Mutations in a minibinder against PhoB

The binder covered a largely nonpolar surface of the bacterial phosphate regulon transcriptional regulatory protein PhoB, formed by one face of a helix near the N-terminus and a neighbouring loop that leads into another helix.

Target sequence: MSNDKVLIVEDEKPISELIGFHLESQNYITKFAYDGETALESVESWLPDLVVLDWMLPNVSGIEVLKRIRRKDASKNIPVIMLTAKGQEDDKVRGFELGVDDYILKPFLPSELLARVKALLRRSKKRENDDNLIFQDIEIDLTSRRAKRQGRKLNLGPTEFNLLKFFIENKGRVFSRQQLLDNVWLNDAYVEPRTVDVHIRRLRKELNLSGGKDFIRTVRSAGYSIDTEL

Starting design, an 89-residue minibinder: SRLSRRQALRLVDLYFIFQYSPDSPLSRELREALLRAAEEGLRLYRSGGSVDEVLDFIRRELEAIRDPEAARIFRRFVAEFERAVEETR

The predicted pose of the binder on its target:
């Protein structure tokens, strides 16, 4: 699993480190740039998933950094949060579209920054990953209709694939055989409830071939779920 | 006992909270003392330092403050962190 990469562009080193500490506490990978030139180098070489960018930087301004990020195909879609001071949202900038994804006024609370970072990364990933589902070490590619566990391709028939997809979309919820028939076997009125048990067994066998945790849980008298059960 | 991540995060949060004080803008002396406290907390956390070392540091910072109003505000900062430490014991 990879954690999201956040580039923090702030010329006051102690402040950058304090911000980084909060981001790291949420399992983000952080890198620092203390001026605009270094920031641009880091964007190109490190390709962060998000940039926290101070408006006021020595030499190359935050606005110029933003413009250059938006110019290159490799970086143009990276979310950018701009840190601003009151009154620095200059009138001259009002008539110009900058491509900033969000603003935070200084001084700010780390909790506010964390919330905005999380929201922007979630929106960015949703657009990129609309065709993917992930649960623990299991990944489904909806476009290709392929599933993997810990990198191993899963050999699933269409029904087992749809069953796994349904469970991951509804993780932690318990479904009766009838509920699974209604939601997964939509077009086959002649399927008996015990057929669900057969497909659950096949799915469970294929998921667990490599010896990972058994995430499919049988709940006696109630049905089946996918969860981590701890 | 060792300074926990939670305690270090709280100290950093208190730095930012006091920057938003209704008494803003803060004096230079007070702003610098608050920053040194947060920096030292982070340094000690990363090096495996104790919570007592952080407490000793911020108490010495309080004693070094010359401006009575800055000292009064910083004392509240110290008290808030002391309270957070007690809640985690």

All structures and binding outcomes described here came from prediction, and none was measured. The target helix presented Pro14, Glu17, Leu18, Phe21, His22 and Ser25, with the stretch from Pro107 to Pro110 alongside. The binder laid its first two helices across this surface. Each variant added one mutation to the running best, initially the starting design, and was ranked against it.

1. Leucine 35 to aspartate changed a residue in the binder's second helix that rested on target Pro14. Per the model, the mutation probably lowered affinity sharply, and it was set aside. No reliable bound arrangement emerged, possibly because a charged carboxylate is costly to bury against a nonpolar proline ring.

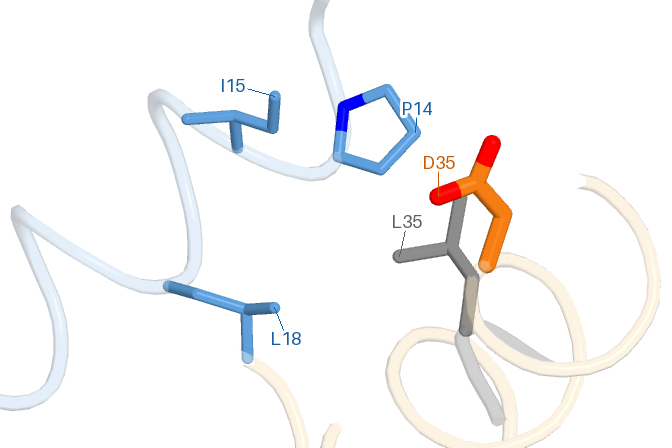
Leucine 35 to aspartate, with the old side chain in gray, the new one in orange, and target Pro14, Ile15 and Leu18 in blue. Each close-up shows one of several predicted models, with close polar atoms joined by dashes; the discussion ignores those that don't recur across predictions.

2. Glutamate 39 to methionine altered another second-helix contact with target Pro14. For this binder, the mutation was predicted to help binding, and the variant became the running best. Met39 touched target Leu18 as well as Pro14, while binder Phe16 gained target Ile15 and Ile19. The benefit may have come from removing a negative charge near target Glu17, rather than from the added packing itself.

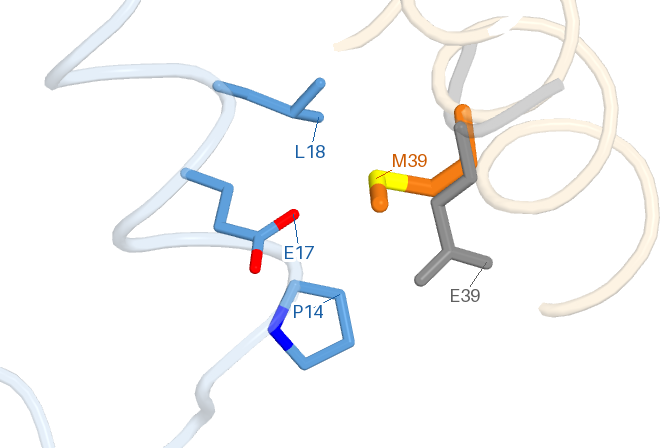
Glutamate 39 to methionine, with target Pro14, Glu17 and Leu18.

3. Leucine 42 to tryptophan replaced a second-helix side chain lying against target Glu17 and Phe21. Swapped into the running best, it severely impaired predicted binding, so Leu42 stayed. The model could not place the binder with confidence, which suggested that the indole was too large for the space.

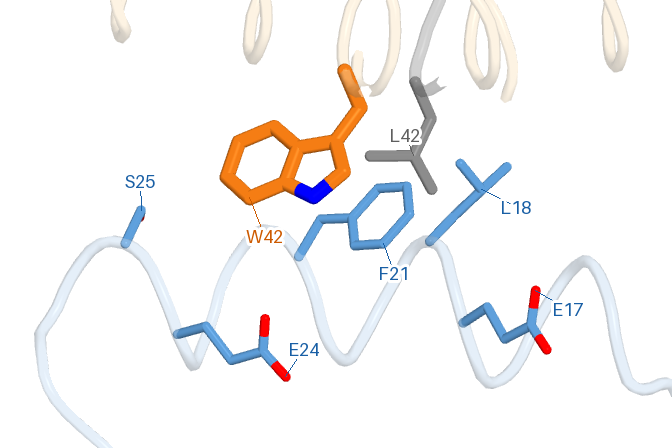
Leucine 42 to tryptophan, with target Glu17, Leu18, Phe21, Glu24 and Ser25.

4. Alanine 38 to leucine enlarged a second-helix residue that faced target Leu18. The mutation seemed to hurt modelled binding badly and was dropped. The complex had no dependable pose. Alanine's methyl group probably allowed a close approach that a longer, branched side chain prevented.

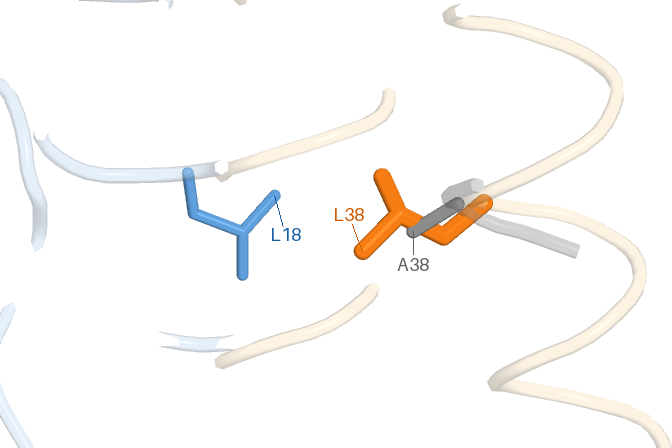
Alanine 38 to leucine, beside target Leu18.

5. Phenylalanine 16 to tyrosine added a hydroxyl to a first-helix ring nestled among target Ile15, Leu18, Ile19 and Pro110. When introduced into this binder, it greatly impaired computed binding, and Phe16 was retained. Tyr16 still met target Leu18 and Pro110 but lost the isoleucines. This nonpolar recess apparently had little tolerance for the polar tip.

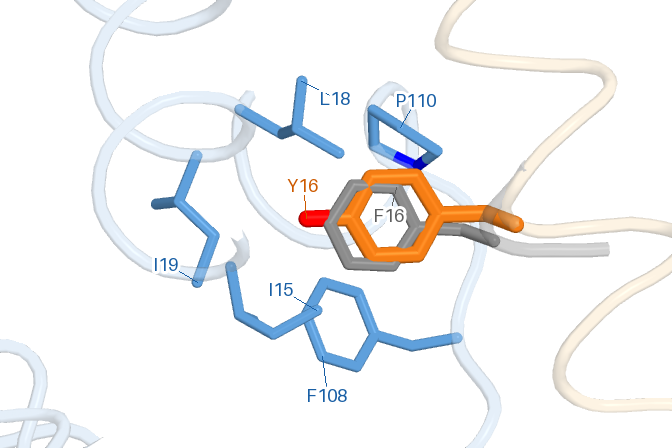
Phenylalanine 16 to tyrosine, among target Ile15, Leu18, Ile19, Phe108 and Pro110.

6. Aspartate 13 to isoleucine changed a first-helix residue that hydrogen-bonded to target His22. Had the mutation gone ahead, the predicted result would have been a far weaker binder than the running best. Ile13 only grazed the histidine. Binder Val12 also lost target His22, and binder Phe16 lost target Ile15 and Ile19, despite new contacts elsewhere. The hydrogen bond had likely helped to seat the first helix.

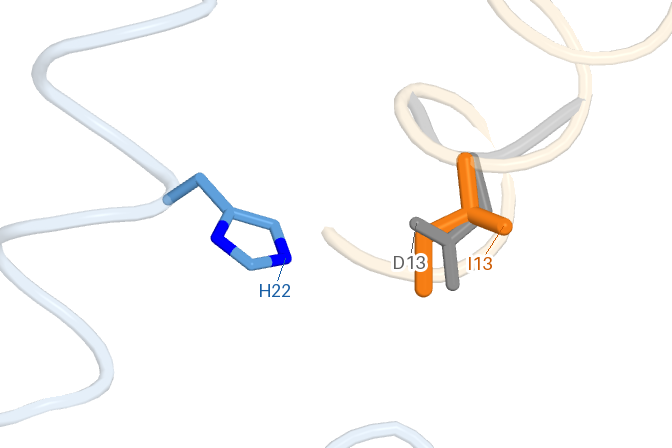
Aspartate 13 to isoleucine near target His22, with the old binder laid onto the new pose.

7. Phenylalanine 16 to serine returned to the binder ring that contacted target Ile15, Leu18, Ile19 and Pro110. Per the model, affinity probably fell steeply, and the running best stood. Ser16 reached only target Pro110, and binder Ile17 lost target Leu109. A small polar group presumably left the recess unfilled, and a new hydrogen bond from binder Arg5 to the backbone of target Ser25 did not compensate.

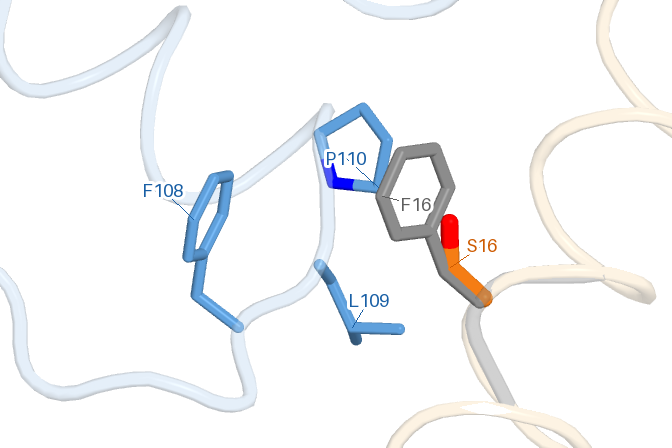
Phenylalanine 16 to serine near target Phe108, Leu109 and Pro110, with the old binder laid onto the new pose.

8. Phenylalanine 16 to valine put a branched nonpolar side chain at the same site, by target Leu18 and Pro110. For this binder, the mutation was expected to hinder binding greatly, and it was not kept. No convincing complex was found. Hydrophobicity alone appeared insufficient, since valine lacks the ring's reach and is also less suited to a helix.

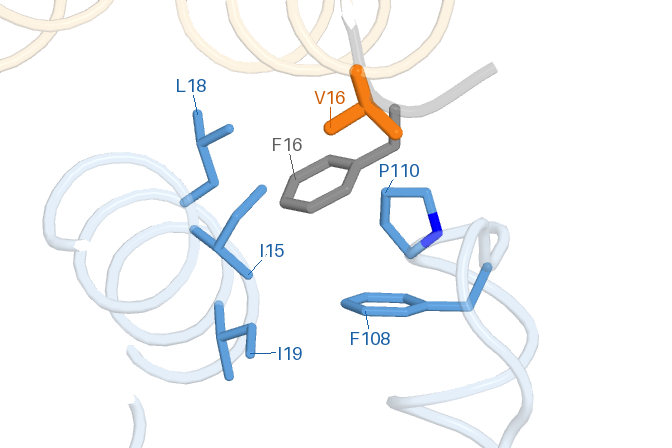
Phenylalanine 16 to valine, with target Ile15, Leu18, Ile19, Phe108 and Pro110.

9. Leucine 9 to glutamine altered a first-helix residue that lay against target Phe21, His22 and Ser25 and made a backbone hydrogen bond to that histidine. Swapped into the running best, the change impaired modelled binding, so Leu9 remained. Gln9 still touched both target rings and hydrogen-bonded to target Ser25 instead of His22. The polar amide was probably a poorer partner for those rings than leucine.

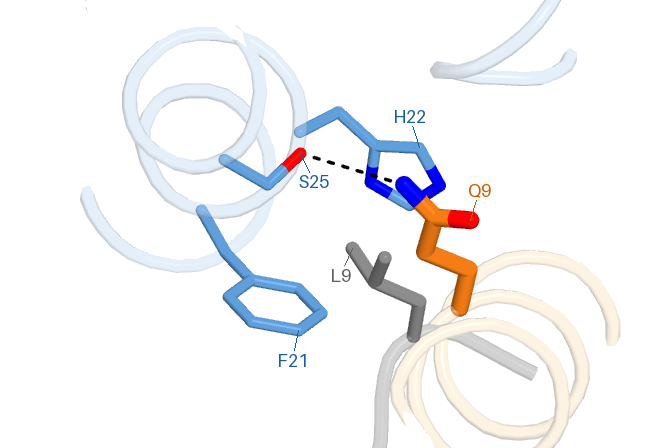
Leucine 9 to glutamine, with target Phe21, His22 and Ser25.

10. Tyrosine 15 to lysine replaced a first-helix ring that covered target Leu18. In the prediction it seemed to hurt binding, and it was left out. The binder shifted, bringing Lys15 against target Pro107, Phe108 and Leu109, with a hydrogen bond between its backbone and that of Phe108. Binder Arg5 formed a salt bridge with target Asp182, outside the original site, while binder Leu9 and Asp13 lost contacts with target His22. The tyrosine may have helped hold the original orientation.

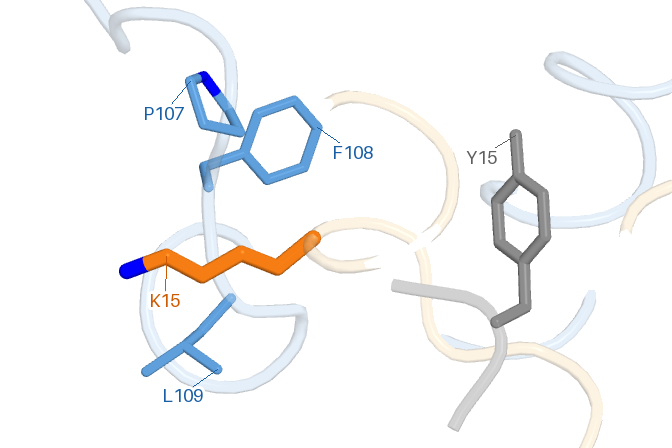
Tyrosine 15 to lysine near target Pro107, Phe108 and Leu109, with the old binder laid onto the new pose.

11. Alanine 8 to arginine changed a first-helix residue that sat against target Phe21. When introduced into this binder, the mutation strongly impaired predicted binding and was discarded. The binder's placement became uncertain, most likely because a long, charged side chain could not fit where a methyl group had met the ring.

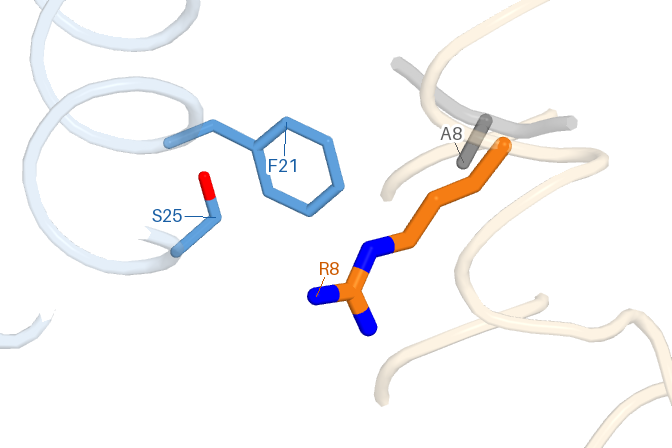
Alanine 8 to arginine, with target Phe21 and Ser25.

12. Leucine 35 to alanine shortened the binder side chain resting on target Pro14. Set against this variant, the running best remained the better predicted binder. Ala35 still touched the proline, so no lost partner explained the decline. Taken with the aspartate variant, the result suggested that nonpolar bulk was useful here and that shrinking it cost less than introducing a negative charge.

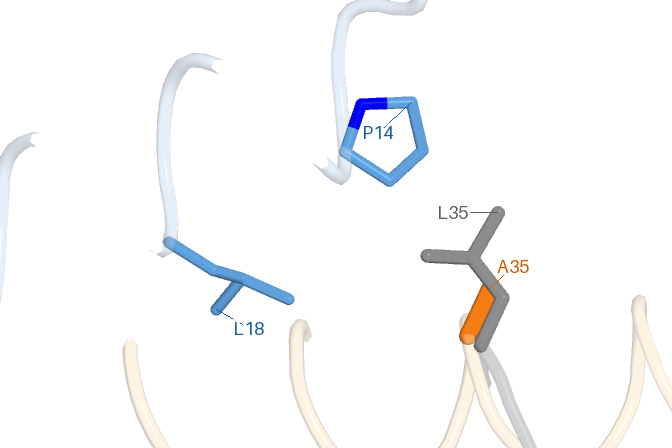
Leucine 35 to alanine, with target Pro14 and Leu18.

13. Leucine 9 to threonine revisited the binder residue spanning target Phe21, His22 and Ser25. Per the model, the mutation probably lowered affinity, and leucine was kept. Thr9 touched only target His22, and was apparently too short to cover the rest of the patch.

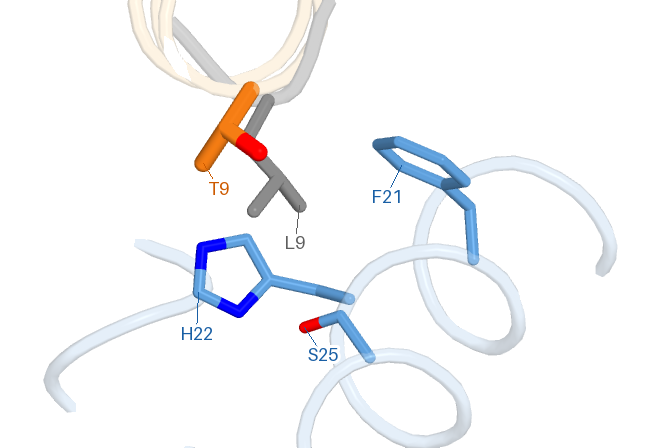
Leucine 9 to threonine, with target Phe21, His22 and Ser25.

14. Isoleucine 17 to glutamate placed a charge at a first-helix position that leaned on target Leu109. For this binder, the mutation helped computed binding, and it joined Met39 in the running best. Binder Glu17 only brushed the leucine. Binder Arg5 gained target Phe21 and binder Met39 gained target Glu17, while binder Phe16 lost target Ile15 and Ile19. These contacts did not clearly explain the gain, though glutamate may have suited a partly exposed rim position.

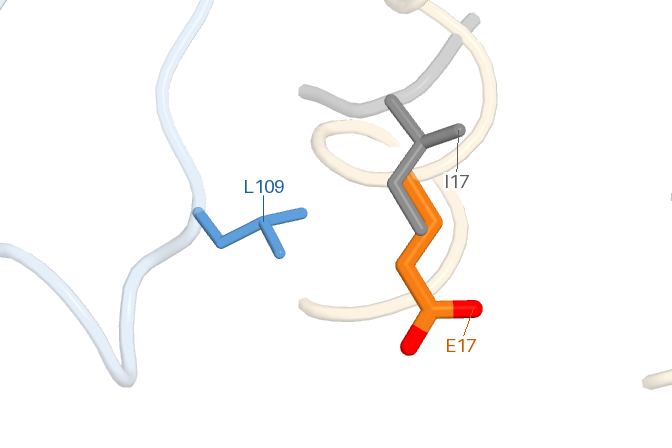
Isoleucine 17 to glutamate, beside target Leu109.

15. Phenylalanine 16 to leucine replaced the binder ring, which now lay against target Leu18, Phe108 and Pro110. Swapped into the running best, the change heavily impaired predicted binding and was not carried forward. The model gave no trustworthy pose. Even a sizeable aliphatic group seemed unable to stand in for the flat phenyl ring.

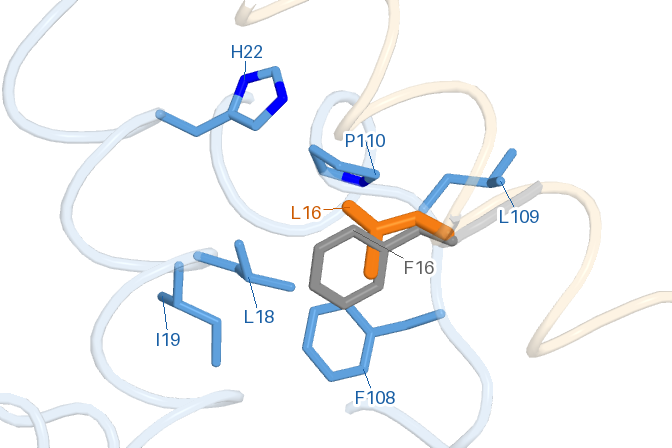
Leucine in place of phenylalanine 16 near target Leu18, Phe108 and Pro110, with the variant laid onto the earlier design's pose.

16. Leucine 9 to phenylalanine made the binder's contact with target Phe21, His22 and Ser25 aromatic. The mutation seemed to hurt modelled binding severely, so Leu9 stayed. Phe9 kept the same partners. Elsewhere, gains included a salt bridge from binder Arg46 to target Glu24, while binder Arg5 lost target Phe21 and binder Met39 lost target Glu17. The contacts alone did not account for so large a drop, but the rigid ring may have fitted less well.

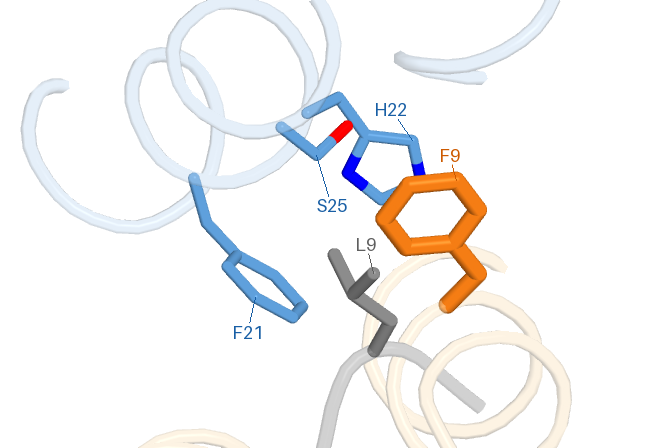
Leucine 9 to phenylalanine, with target Phe21, His22 and Ser25.

17. Tyrosine 20 to valine shrank a first-helix residue that touched Pro107 and Leu109 in the target loop. When introduced into this binder, it improved predicted binding, and the variant became the running best. Val20 kept those partners and added target Phe108, while binder Leu35 gained target Ile15. A compact nonpolar side chain probably settled against the loop more easily.

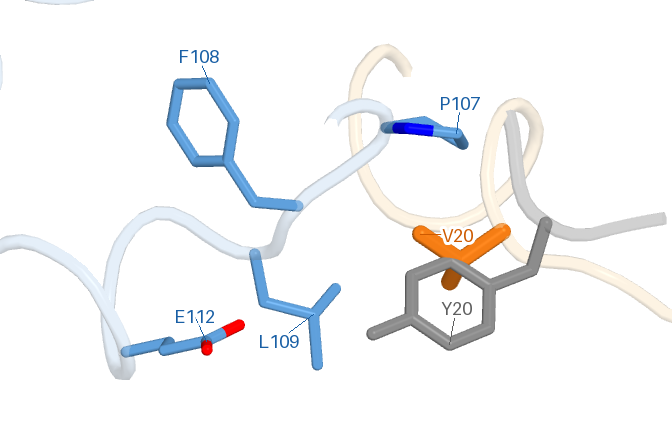
Tyrosine 20 to valine, with target Pro107, Phe108, Leu109 and Glu112.

18. Methionine 39 to asparagine changed the binder residue lying across target Pro14, Glu17 and Leu18. The variant roughly matched the running best in predicted binding, and Met39 was retained. Asn39 touched target Pro14 and hydrogen-bonded to its backbone, giving up the other contacts. That bond may have offset the lost packing, or the position may chiefly have needed an uncharged residue.

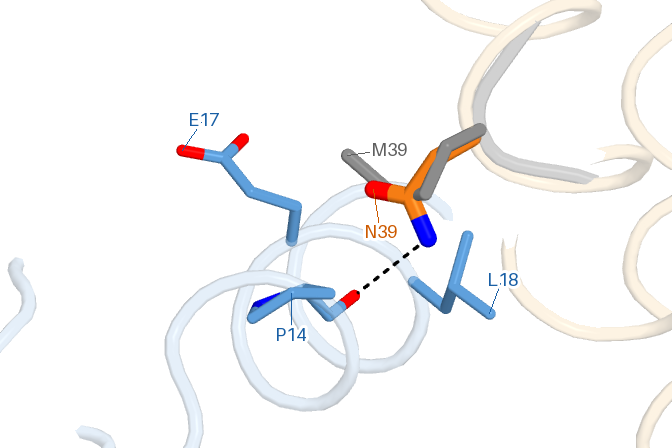
Methionine 39 to asparagine, with target Pro14, Glu17 and Leu18.

The best design overall was variant 17, which carried isoleucine 17 to glutamate, tyrosine 20 to valine and glutamate 39 to methionine. It ranked far above the starting design in predicted binding, and its interface was modelled with confidence.

Final sequence: SRLSRRQALRLVDLYFEFQVSPDSPLSRELREALLRAAMEGLRLYRSGGSVDEVLDFIRRELEAIRDPEAARIFRRFVAEFERAVEETR

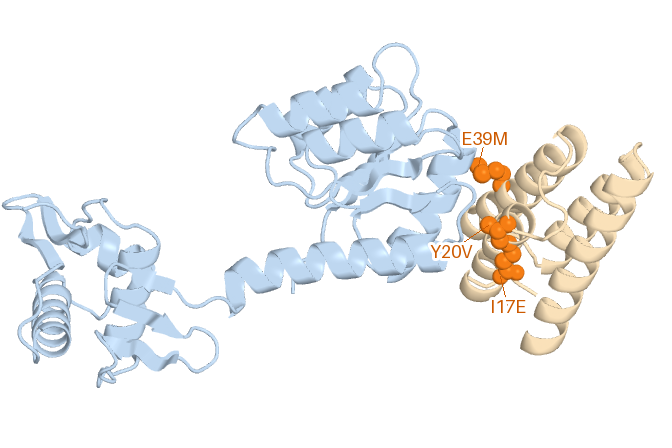
The whole final complex, with the target in pale blue, the binder in pale orange and the side chains that differ from the start as orange spheres.

The predictions favored a closely fitted nonpolar face over target Pro14, Leu18, Phe21 and Pro110. On the binder, this meant phenylalanine at position 16, where every replacement tried fared far worse, leucines at 9, 35 and 42, and small alanines at 8 and 38. They also favored keeping binder Tyr15 over target Leu18 and the hydrogen bond from binder Asp13 to target His22. Binder Val12 and Tyr45 lay against target Phe21, and binder Arg46 formed salt bridges with target Glu17 and Glu24, but these positions were never varied.

Around that core, the predictions favored an uncharged residue at binder position 39, a compact valine at 20 against the target loop, and glutamate over isoleucine at 17. They disfavored added bulk at binder positions 8, 9, 38 and 42, shorter side chains at 9, 16 and 35, and polar or charged replacements within the nonpolar core.